User: My target is a HEAT repeat domain-containing protein from Streptomyces: MSRMPVSASLILEFVRNIAASDPRVRELAADQVTDLASSYSLTDGRVLTGVLATAALCEEDPAALEAQLNAIIQLGPLAEPDMVAILQALDVDELPGELGDYVRDILEG
My starting antibody Fv is: VH: QVQLQESGPGLVKPSQTLSLTCSFSGFSSTSTLYSIGWIRQPSGKGLEWLAHILSDGFPFYNPSLKSRLTISKDTSKNQVSLKITSVTAADTAVYFCARAEYGENGLDSWGQGTLVTVSS VL: DIQMTQSTSSLSASVGDRVTITCRASQSVGSALNWYQQKPGKAVKLLIYWADELESGVPSRFSGSGSGTDYTLTISSLQQEDFATYFCQQFRLSSWTFGQGTKLEIK

Here is the predicted structure of the unmutated complex.
Amino acid sequence: MSRMPVSASLILEFVRNIAASDPRVRELAADQVTDLASSYSLTDGRVLTGVLATAALCEEDPAALEAQLNAIIQLGPLAEPDMVAILQALDVDELPGELGDYVRDILEG
Amino acid sequence: QVQLQESGPGLVKPSQTLSLTCSFSGFSSTSTLYSIGWIRQPSGKGLEWLAHILSDGFPFYNPSLKSRLTISKDTSKNQVSLKITSVTAADTAVYFCARAEYGENGLDSWGQGTLVTVSS
Amino acid sequence: DIQMTQSTSSLSASVGDRVTITCRASQSVGSALNWYQQKPGKAVKLLIYWADELESGVPSRFSGSGSGTDYTLTISSLQQEDFATYFCQQFRLSSWTFGQGTKLEIK
């Protein structure tokens, strides 16, 4: 199937936009990571997972947070336990809707 | 200053492959990435996105048409090509190429379009 | 798969009128939405990006607003040159989709 790697330039744009000041840009960036979930190398998947998990820890916009957690879920095996461990700092009972369940699934899985 | 121009065959017979070329120039971008996309418009109808390709060569395809589409970039010629296989009358349209900076995602420069008619 | 609906296919207005054109997405697009103007014989022109950002060179009488699923393009005082068809487009997904278009006719 696809052996086309996501370019370093695109990975860096994802990283930049996951950390953007505008929550709409952060939300979109997380969804764009999700769109390409089957196309990452192990190394790029680890980088994106760490960046997403760090962003989620600091995220105040619920839509951006949901997109970031979903992106980690969709990265699947690339979202290795050491890269998501920082999410243990989130108070899952304070998260809106089903987002606490997302975090529990990520940490247990 | 940014210029895009489509080139196509005008007339294609059913079941053949339609090949289109977008030639572009004048890109003064502050971003390392931009997209060149293909959009078509059948007579009297709306716009339909077909594919786009990032400046580094990474492609995206309309999922409903993906099996028939191939987009590619020729860096040496500032050209992007689109191929559509197994054409039918439903592929008759004006075909546009357009450019967006990655991140802003507005198609801020469009070609004038090229008409392609699929007829026996 | 996000469908964009412009429920009004055609509308008429006079020079000087305030005109609004609406666009509804089948699911939230998080302001990842653009507006375009198409005139016969002319290149398609970007008016608004990110729902409310005015493209350079576009007259200030054009503005965009909305969030979630509902978006609006407004022309505050219609001019003769604004006779055109207007399309919304979402870029929330890499599979971009356009509304069907709204043709603005000047009386």

Where do they meet?

Advisor: The heavy chain covers the target's N-terminal loop and helical residues including L10, E13 and L36. The light chain meets L28 and the charged R24, E27, D31 and D35. Antibody residues carry H: or L:, target residues have no prefix, and numbering is sequential along each chain. All structures and outcomes here are computed predictions, not laboratory measurements.

User: What happens with H:S31G and L:S31D?

Advisor: Predicted binding is improved, and this becomes the working design. In CDR-L1, L:D31 keeps serine's packing against R24 and adds a salt bridge, while H:G31 gives up only a faint touch on E13. The charge pair may help, though neither substitution is tested alone.

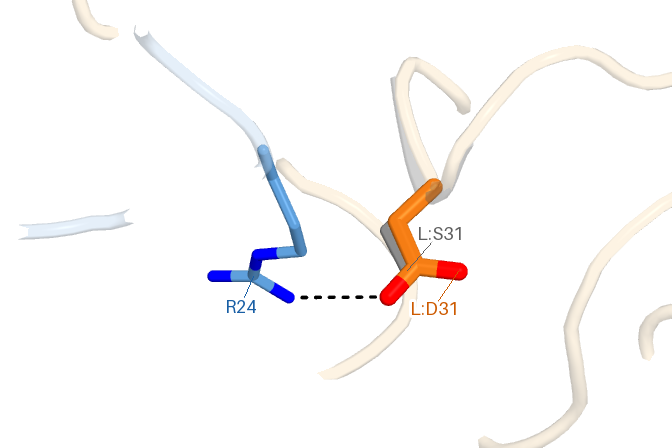
L:S31D beside R24, with the old side chain gray, the new one orange and the target blue. Only one of the repeated predictions is pictured each time, with dashes for its possible hydrogen bonds; the discussion ignores those that don't recur across predictions.

User: And H:F58G, H:F60I and L:E53Y?

Advisor: Predicted binding is greatly reduced, with no reliable pose. In CDR-H2, H:F58 had covered M4, P5, V6, L10 and L36, and H:F60 also met L36. Removing both rings and the L:E53 salt bridge to R24 probably weakens each chain's hold.

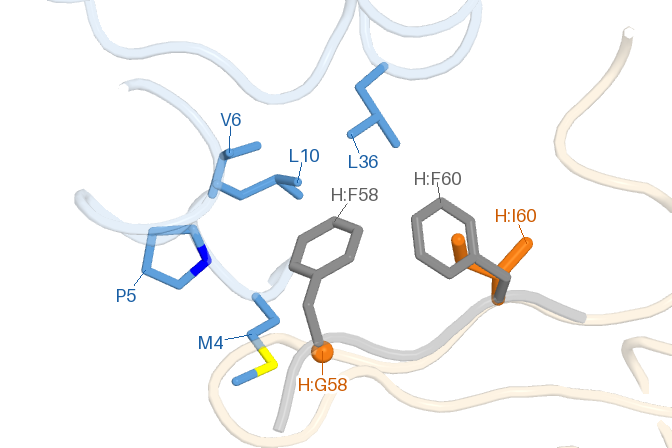
H:F58G and H:F60I overlaid on the earlier pose, near M4, V6, L10 and L36.

User: What about H:G57Y, H:F58L and H:P59M?

Advisor: They sharply reduce predicted binding, and the antibody cannot be placed confidently. H:G57 and H:P59 had only grazed M4. Leucine may cover the hydrophobic patch less fully than H:F58, or replacing glycine and proline may reshape the loop.

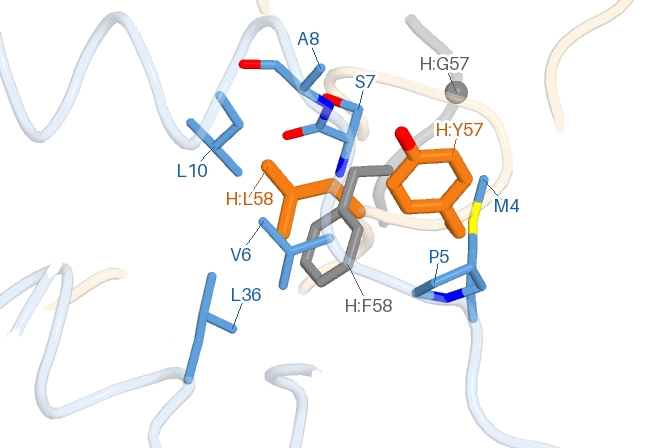
H:F58L and H:G57Y overlaid on the earlier pose, near M4, V6 and L36.

User: How do H:F58V and H:Y102N fare?

Advisor: Predicted binding is much reduced, leaving the pose uncertain. In CDR-H3, H:Y102 had rested against L10 and E13 and hydrogen-bonded to Q32. Two smaller side chains probably leave the surface around L10 poorly covered.

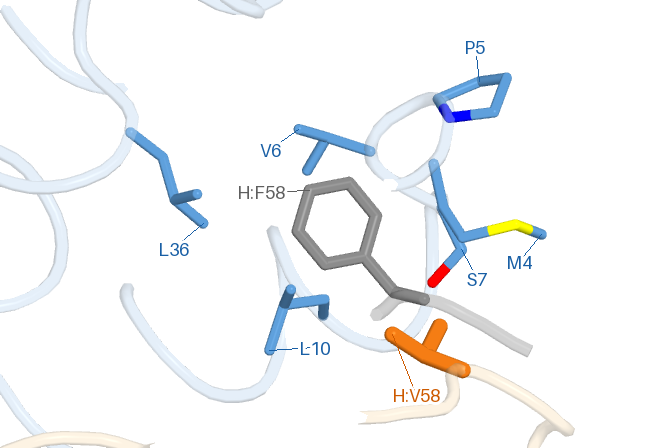
H:F58V with M4, V6, L10 and L36.

User: What do L:F91R and L:R92K do?

Advisor: These CDR-L3 substitutions reduce predicted binding. L:R91 loses phenylalanine's contact with L28, a poor partner for a charge. L:K92 trades salt bridges to E27 and D31 for one to D35. New L:L93 packing against F14 and L36 apparently does not compensate.

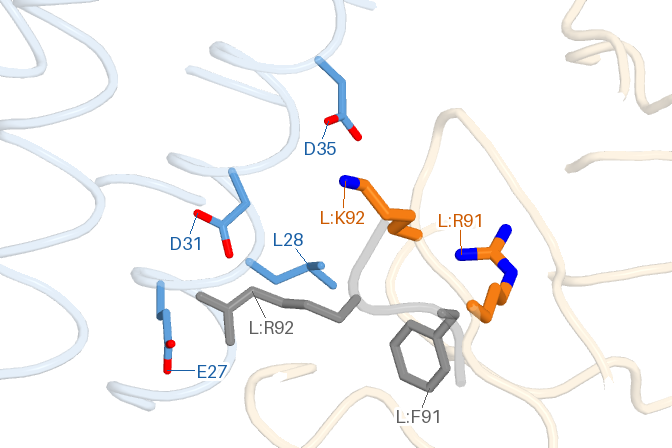
L:R92K and L:F91R with E27, L28, D31 and D35.

User: And H:D56T, L:D31W and L:E53Q?

Advisor: Predicted binding is greatly reduced, and no dependable pose emerges. H:D56 had hydrogen-bonded to S7, and both light-chain acids had paired with R24. Neutral replacements cannot form those salt bridges, which may contribute.

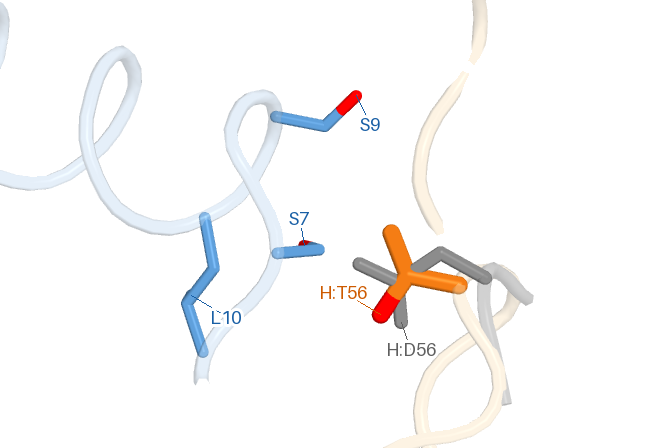
H:D56T overlaid on the earlier pose, near S7, S9 and L10.

User: What about H:F60I with H:Y102H?

Advisor: There is a large reduction in predicted binding. H:I60 no longer holds L36. H:H102 hydrogen-bonds to E13 but lacks tyrosine's contacts with L10 and Q32, and H:L33 also leaves L10. A new polar bond seems a poor exchange for this packing.

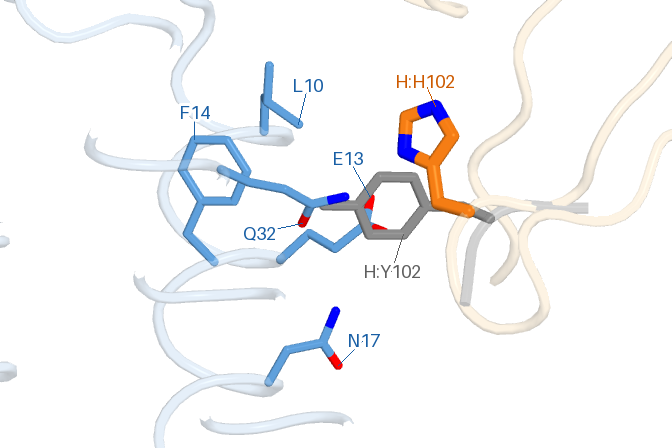
H:Y102H with L10, E13, F14 and Q32.

User: Suppose the substitutions are H:S55D, H:F58Y and H:G103D?

Advisor: Predicted binding is essentially unchanged, so the working design stays. H:Y58 retains M4, V6 and L10 and bonds to the M4 backbone, but loses P5 and L36. H:D55, like the serine, makes no lasting contact. H:D103 gains a hydrogen bond to N17 but sits near the like-charged E13, as H:K66 now does near R3. Gains and costs may cancel.

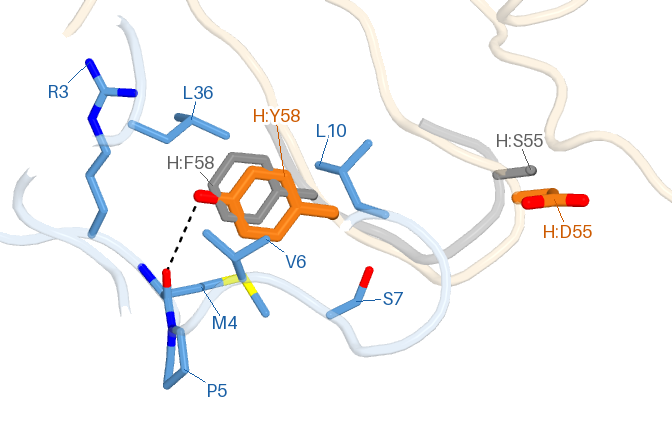
H:F58Y and H:S55D with R3, M4, V6 and L10.

User: And H:F58V, L:G30Y and L:D52Y?

Advisor: Predicted binding is strongly reduced, without a trustworthy pose. The H:F58 ring and the L:D52 salt bridge to R24 are both removed. Tyrosine might also crowd the spot where L:G30 skimmed R24 and E27.

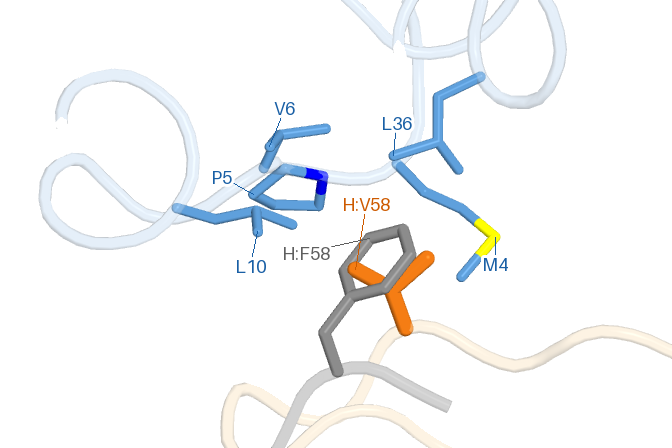
H:F58V with M4, P5, V6, L10 and L36.

User: How about H:F60I with L:D52S?

Advisor: This design has reduced predicted binding. H:I60 loses L36, and L:S52 in CDR-L2 loses R24. Isoleucine probably lacks the ring's reach, while serine has no charge to offer arginine.

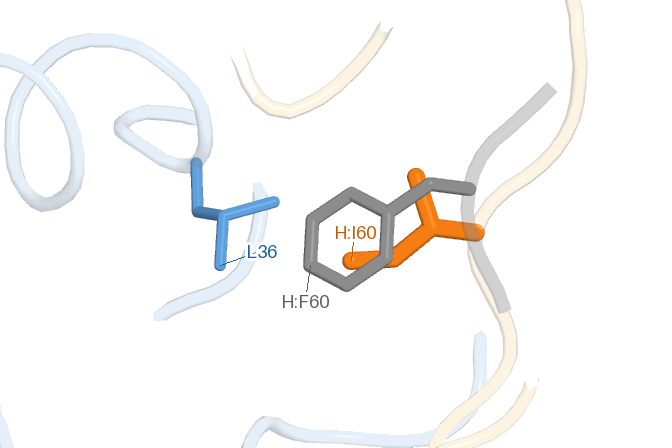
H:F60I beside L36.

User: And H:F60M with H:Y102Q?

Advisor: Predicted binding is greatly reduced. Methionine also fails to hold L36, so hydrophobicity alone seems insufficient there. H:Q102 merely brushes S9 and E13, giving up tyrosine's packing and its bond to Q32.

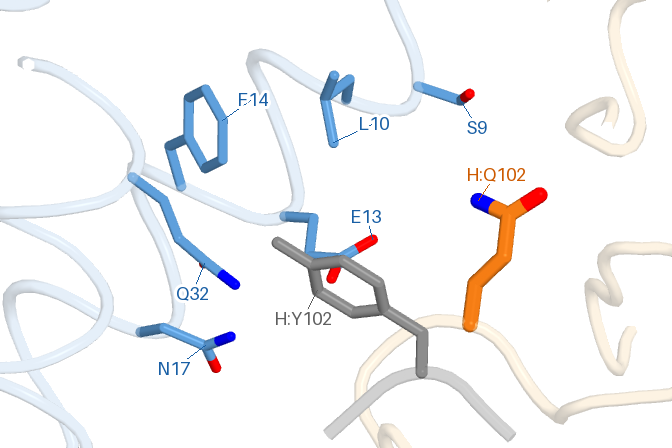
H:Y102Q with S9, L10, E13 and Q32.

User: What follows from H:D56Q, H:F60I and L:R92Y?

Advisor: Predicted binding is severely reduced, and the new contacts cannot be read reliably. The old residues held S7, L36 and the E27 and D31 acids, respectively, so the damage may be spread across the site.

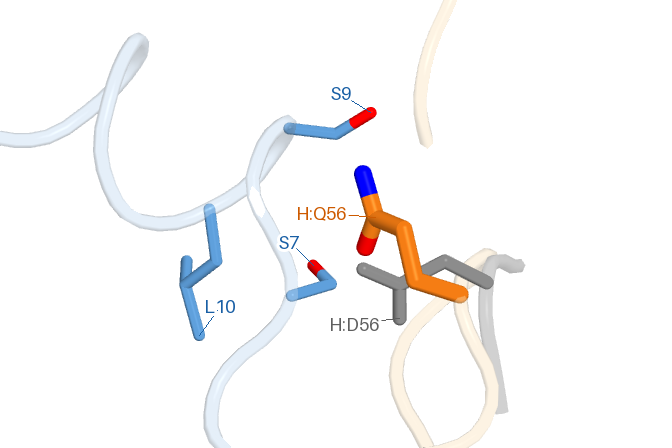
H:D56Q overlaid on the earlier pose, near S7, S9 and L10.

User: What about H:G57A, H:F58I and L:F91R?

Advisor: Together they greatly reduce predicted binding. H:A57 still just grazes M4, while H:I58 keeps V6 and L36 but loses M4, P5 and L10. L:R91 loses L28, and L:R92 shifts from E27 toward D35. Isoleucine appears to fill only part of the ring's space.

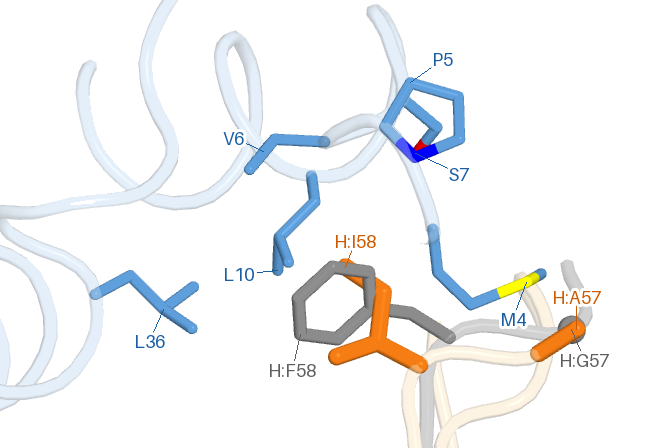
H:F58I and H:G57A with M4, V6, L10 and L36.

User: And H:Y102N with L:S94D?

Advisor: Predicted binding is much reduced, with no convincing pose. Besides removing tyrosine's packing, this design puts an acid where L:S94 hydrogen-bonded to D35, plausibly causing repulsion.

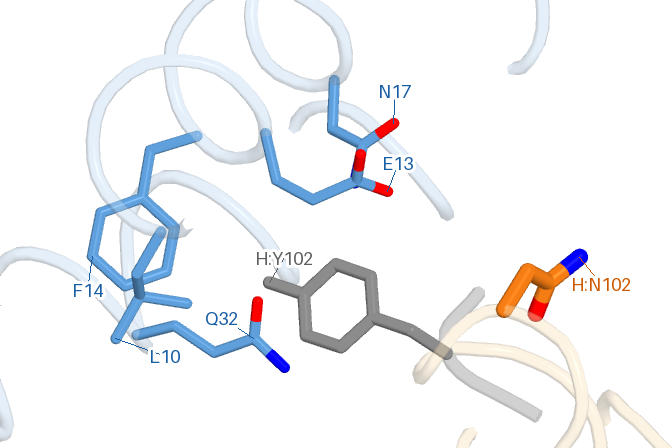
H:Y102N with L10, E13, F14 and Q32.

User: How do H:L33Q and H:F58V fare?

Advisor: They reduce predicted binding by a wide margin. In CDR-H1, H:Q33 bonds to S9 and keeps E13 but loses leucine's contact with L10. H:V58 disengages from the target, and L:S94 loses its bonds to D35. Extra H:Y102 packing against F14 and Q32 seems insufficient.

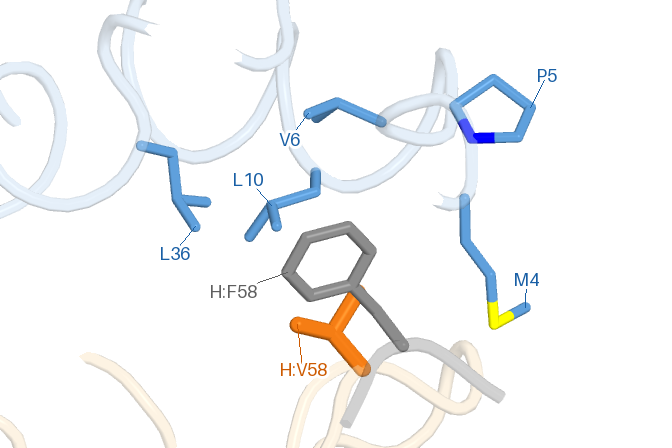
H:F58V with M4, V6, L10 and L36.

User: What about H:P59Y, H:Y102L and L:D31S?

Advisor: Predicted binding is improved, and all three enter the working design. Where proline only grazed M4, H:Y59 lies against M1 and S2 and bonds backbone to backbone with S2. Unlike proline, tyrosine has a backbone NH, which may allow this pairing. H:F58 and H:F60 also reach M1. H:L102 keeps L10 and E13 and adds packing against F14 and Q32, suggesting that a ring is unnecessary there. The gain comes despite the return to L:S31 removing a salt bridge to R24, and despite L:F91 leaving L28.

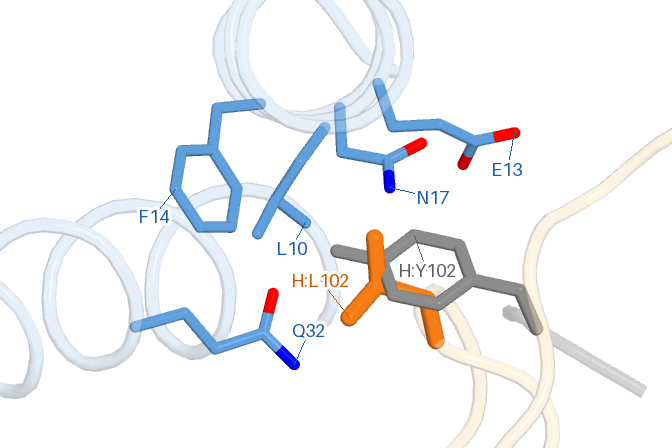
H:Y102L with L10, E13, F14 and Q32.

User: And H:L33D with L:R92N?

Advisor: Predicted binding is sharply reduced. H:D33 offers only a hydrogen bond to S9, where leucine packed against S9, L10 and E13. L:R92 had held D31 and formed a salt bridge with D35, whereas asparagine scarcely reaches D35. An acid near E13 may be a further cost.

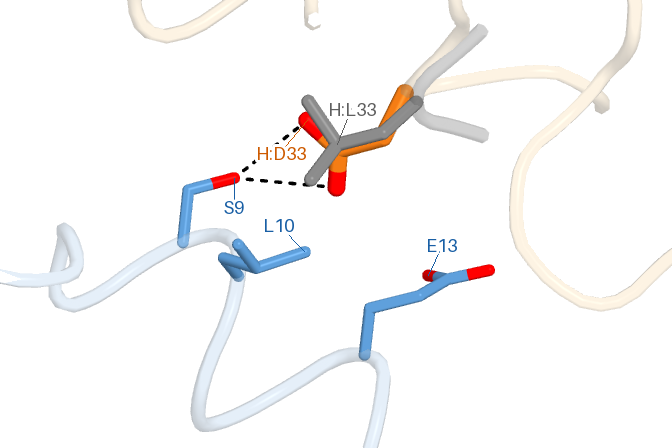
H:L33D with S9, L10 and E13.

User: What do H:L33I and H:N105S do?

Advisor: They improve predicted binding and join the working design. H:I33 keeps S9 and E13 but loses L10, as does H:L102. H:S105 drops a faint contact with L28, and L:S31 gains a hydrogen bond to E27. These contacts do not clearly explain the gain.

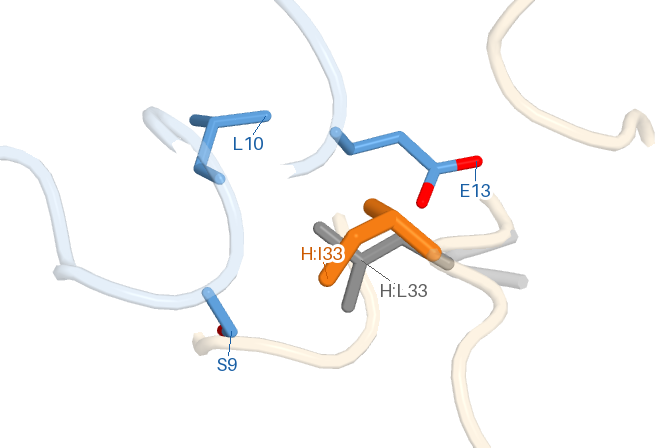
H:L33I with S9, L10 and E13.

User: Which design is best overall?

Advisor: The one carrying H:S31G, H:L33I, H:P59Y, H:Y102L and H:N105S. Its predicted binding is greatly improved over the start, and its interface is modelled with confidence.

Its sequence is: VH: QVQLQESGPGLVKPSQTLSLTCSFSGFSSTGTIYSIGWIRQPSGKGLEWLAHILSDGFYFYNPSLKSRLTISKDTSKNQVSLKITSVTAADTAVYFCARAELGESGLDSWGQGTLVTVSS VL: DIQMTQSTSSLSASVGDRVTITCRASQSVGSALNWYQQKPGKAVKLLIYWADELESGVPSRFSGSGSGTDYTLTISSLQQEDFATYFCQQFRLSSWTFGQGTKLEIK

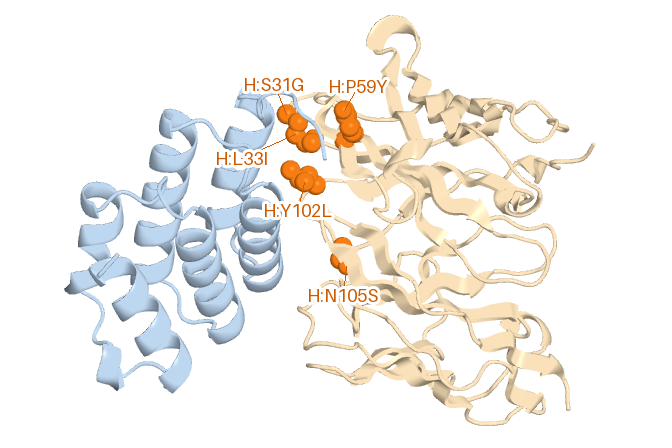
The final complex, with the target pale blue, the antibody pale orange and side chains changed from the start as orange spheres.

User: What does this target want from a binder?

Advisor: The predictions favor an aromatic CDR-H2, with H:F58, H:Y59 and H:F60 covering the N-terminal loop and L36, and H:D56 bonding to S7. Tyrosine also seems tolerated at H:58. Beside E13, they favor hydrophobic side chains, H:I33 and H:L102, the latter reaching F14 and Q32. On the light chain, they favor L:W50 against R24, V25 and L28, the acids L:D52 and L:E53 at R24, and the basic L:R92 at D31 and D35. Nearby, L:L93 packs against F14 and L36, and L:S94 bonds to D35.

Predicted binding falls in designs with nonaromatic residues at H:58 or H:60, polar replacements at H:33 or H:102, arginine at L:91, an acid at L:94, or lost charges at H:56, L:52, L:53 or L:92. Since the substitutions always come in groups, each single-position preference remains an inference.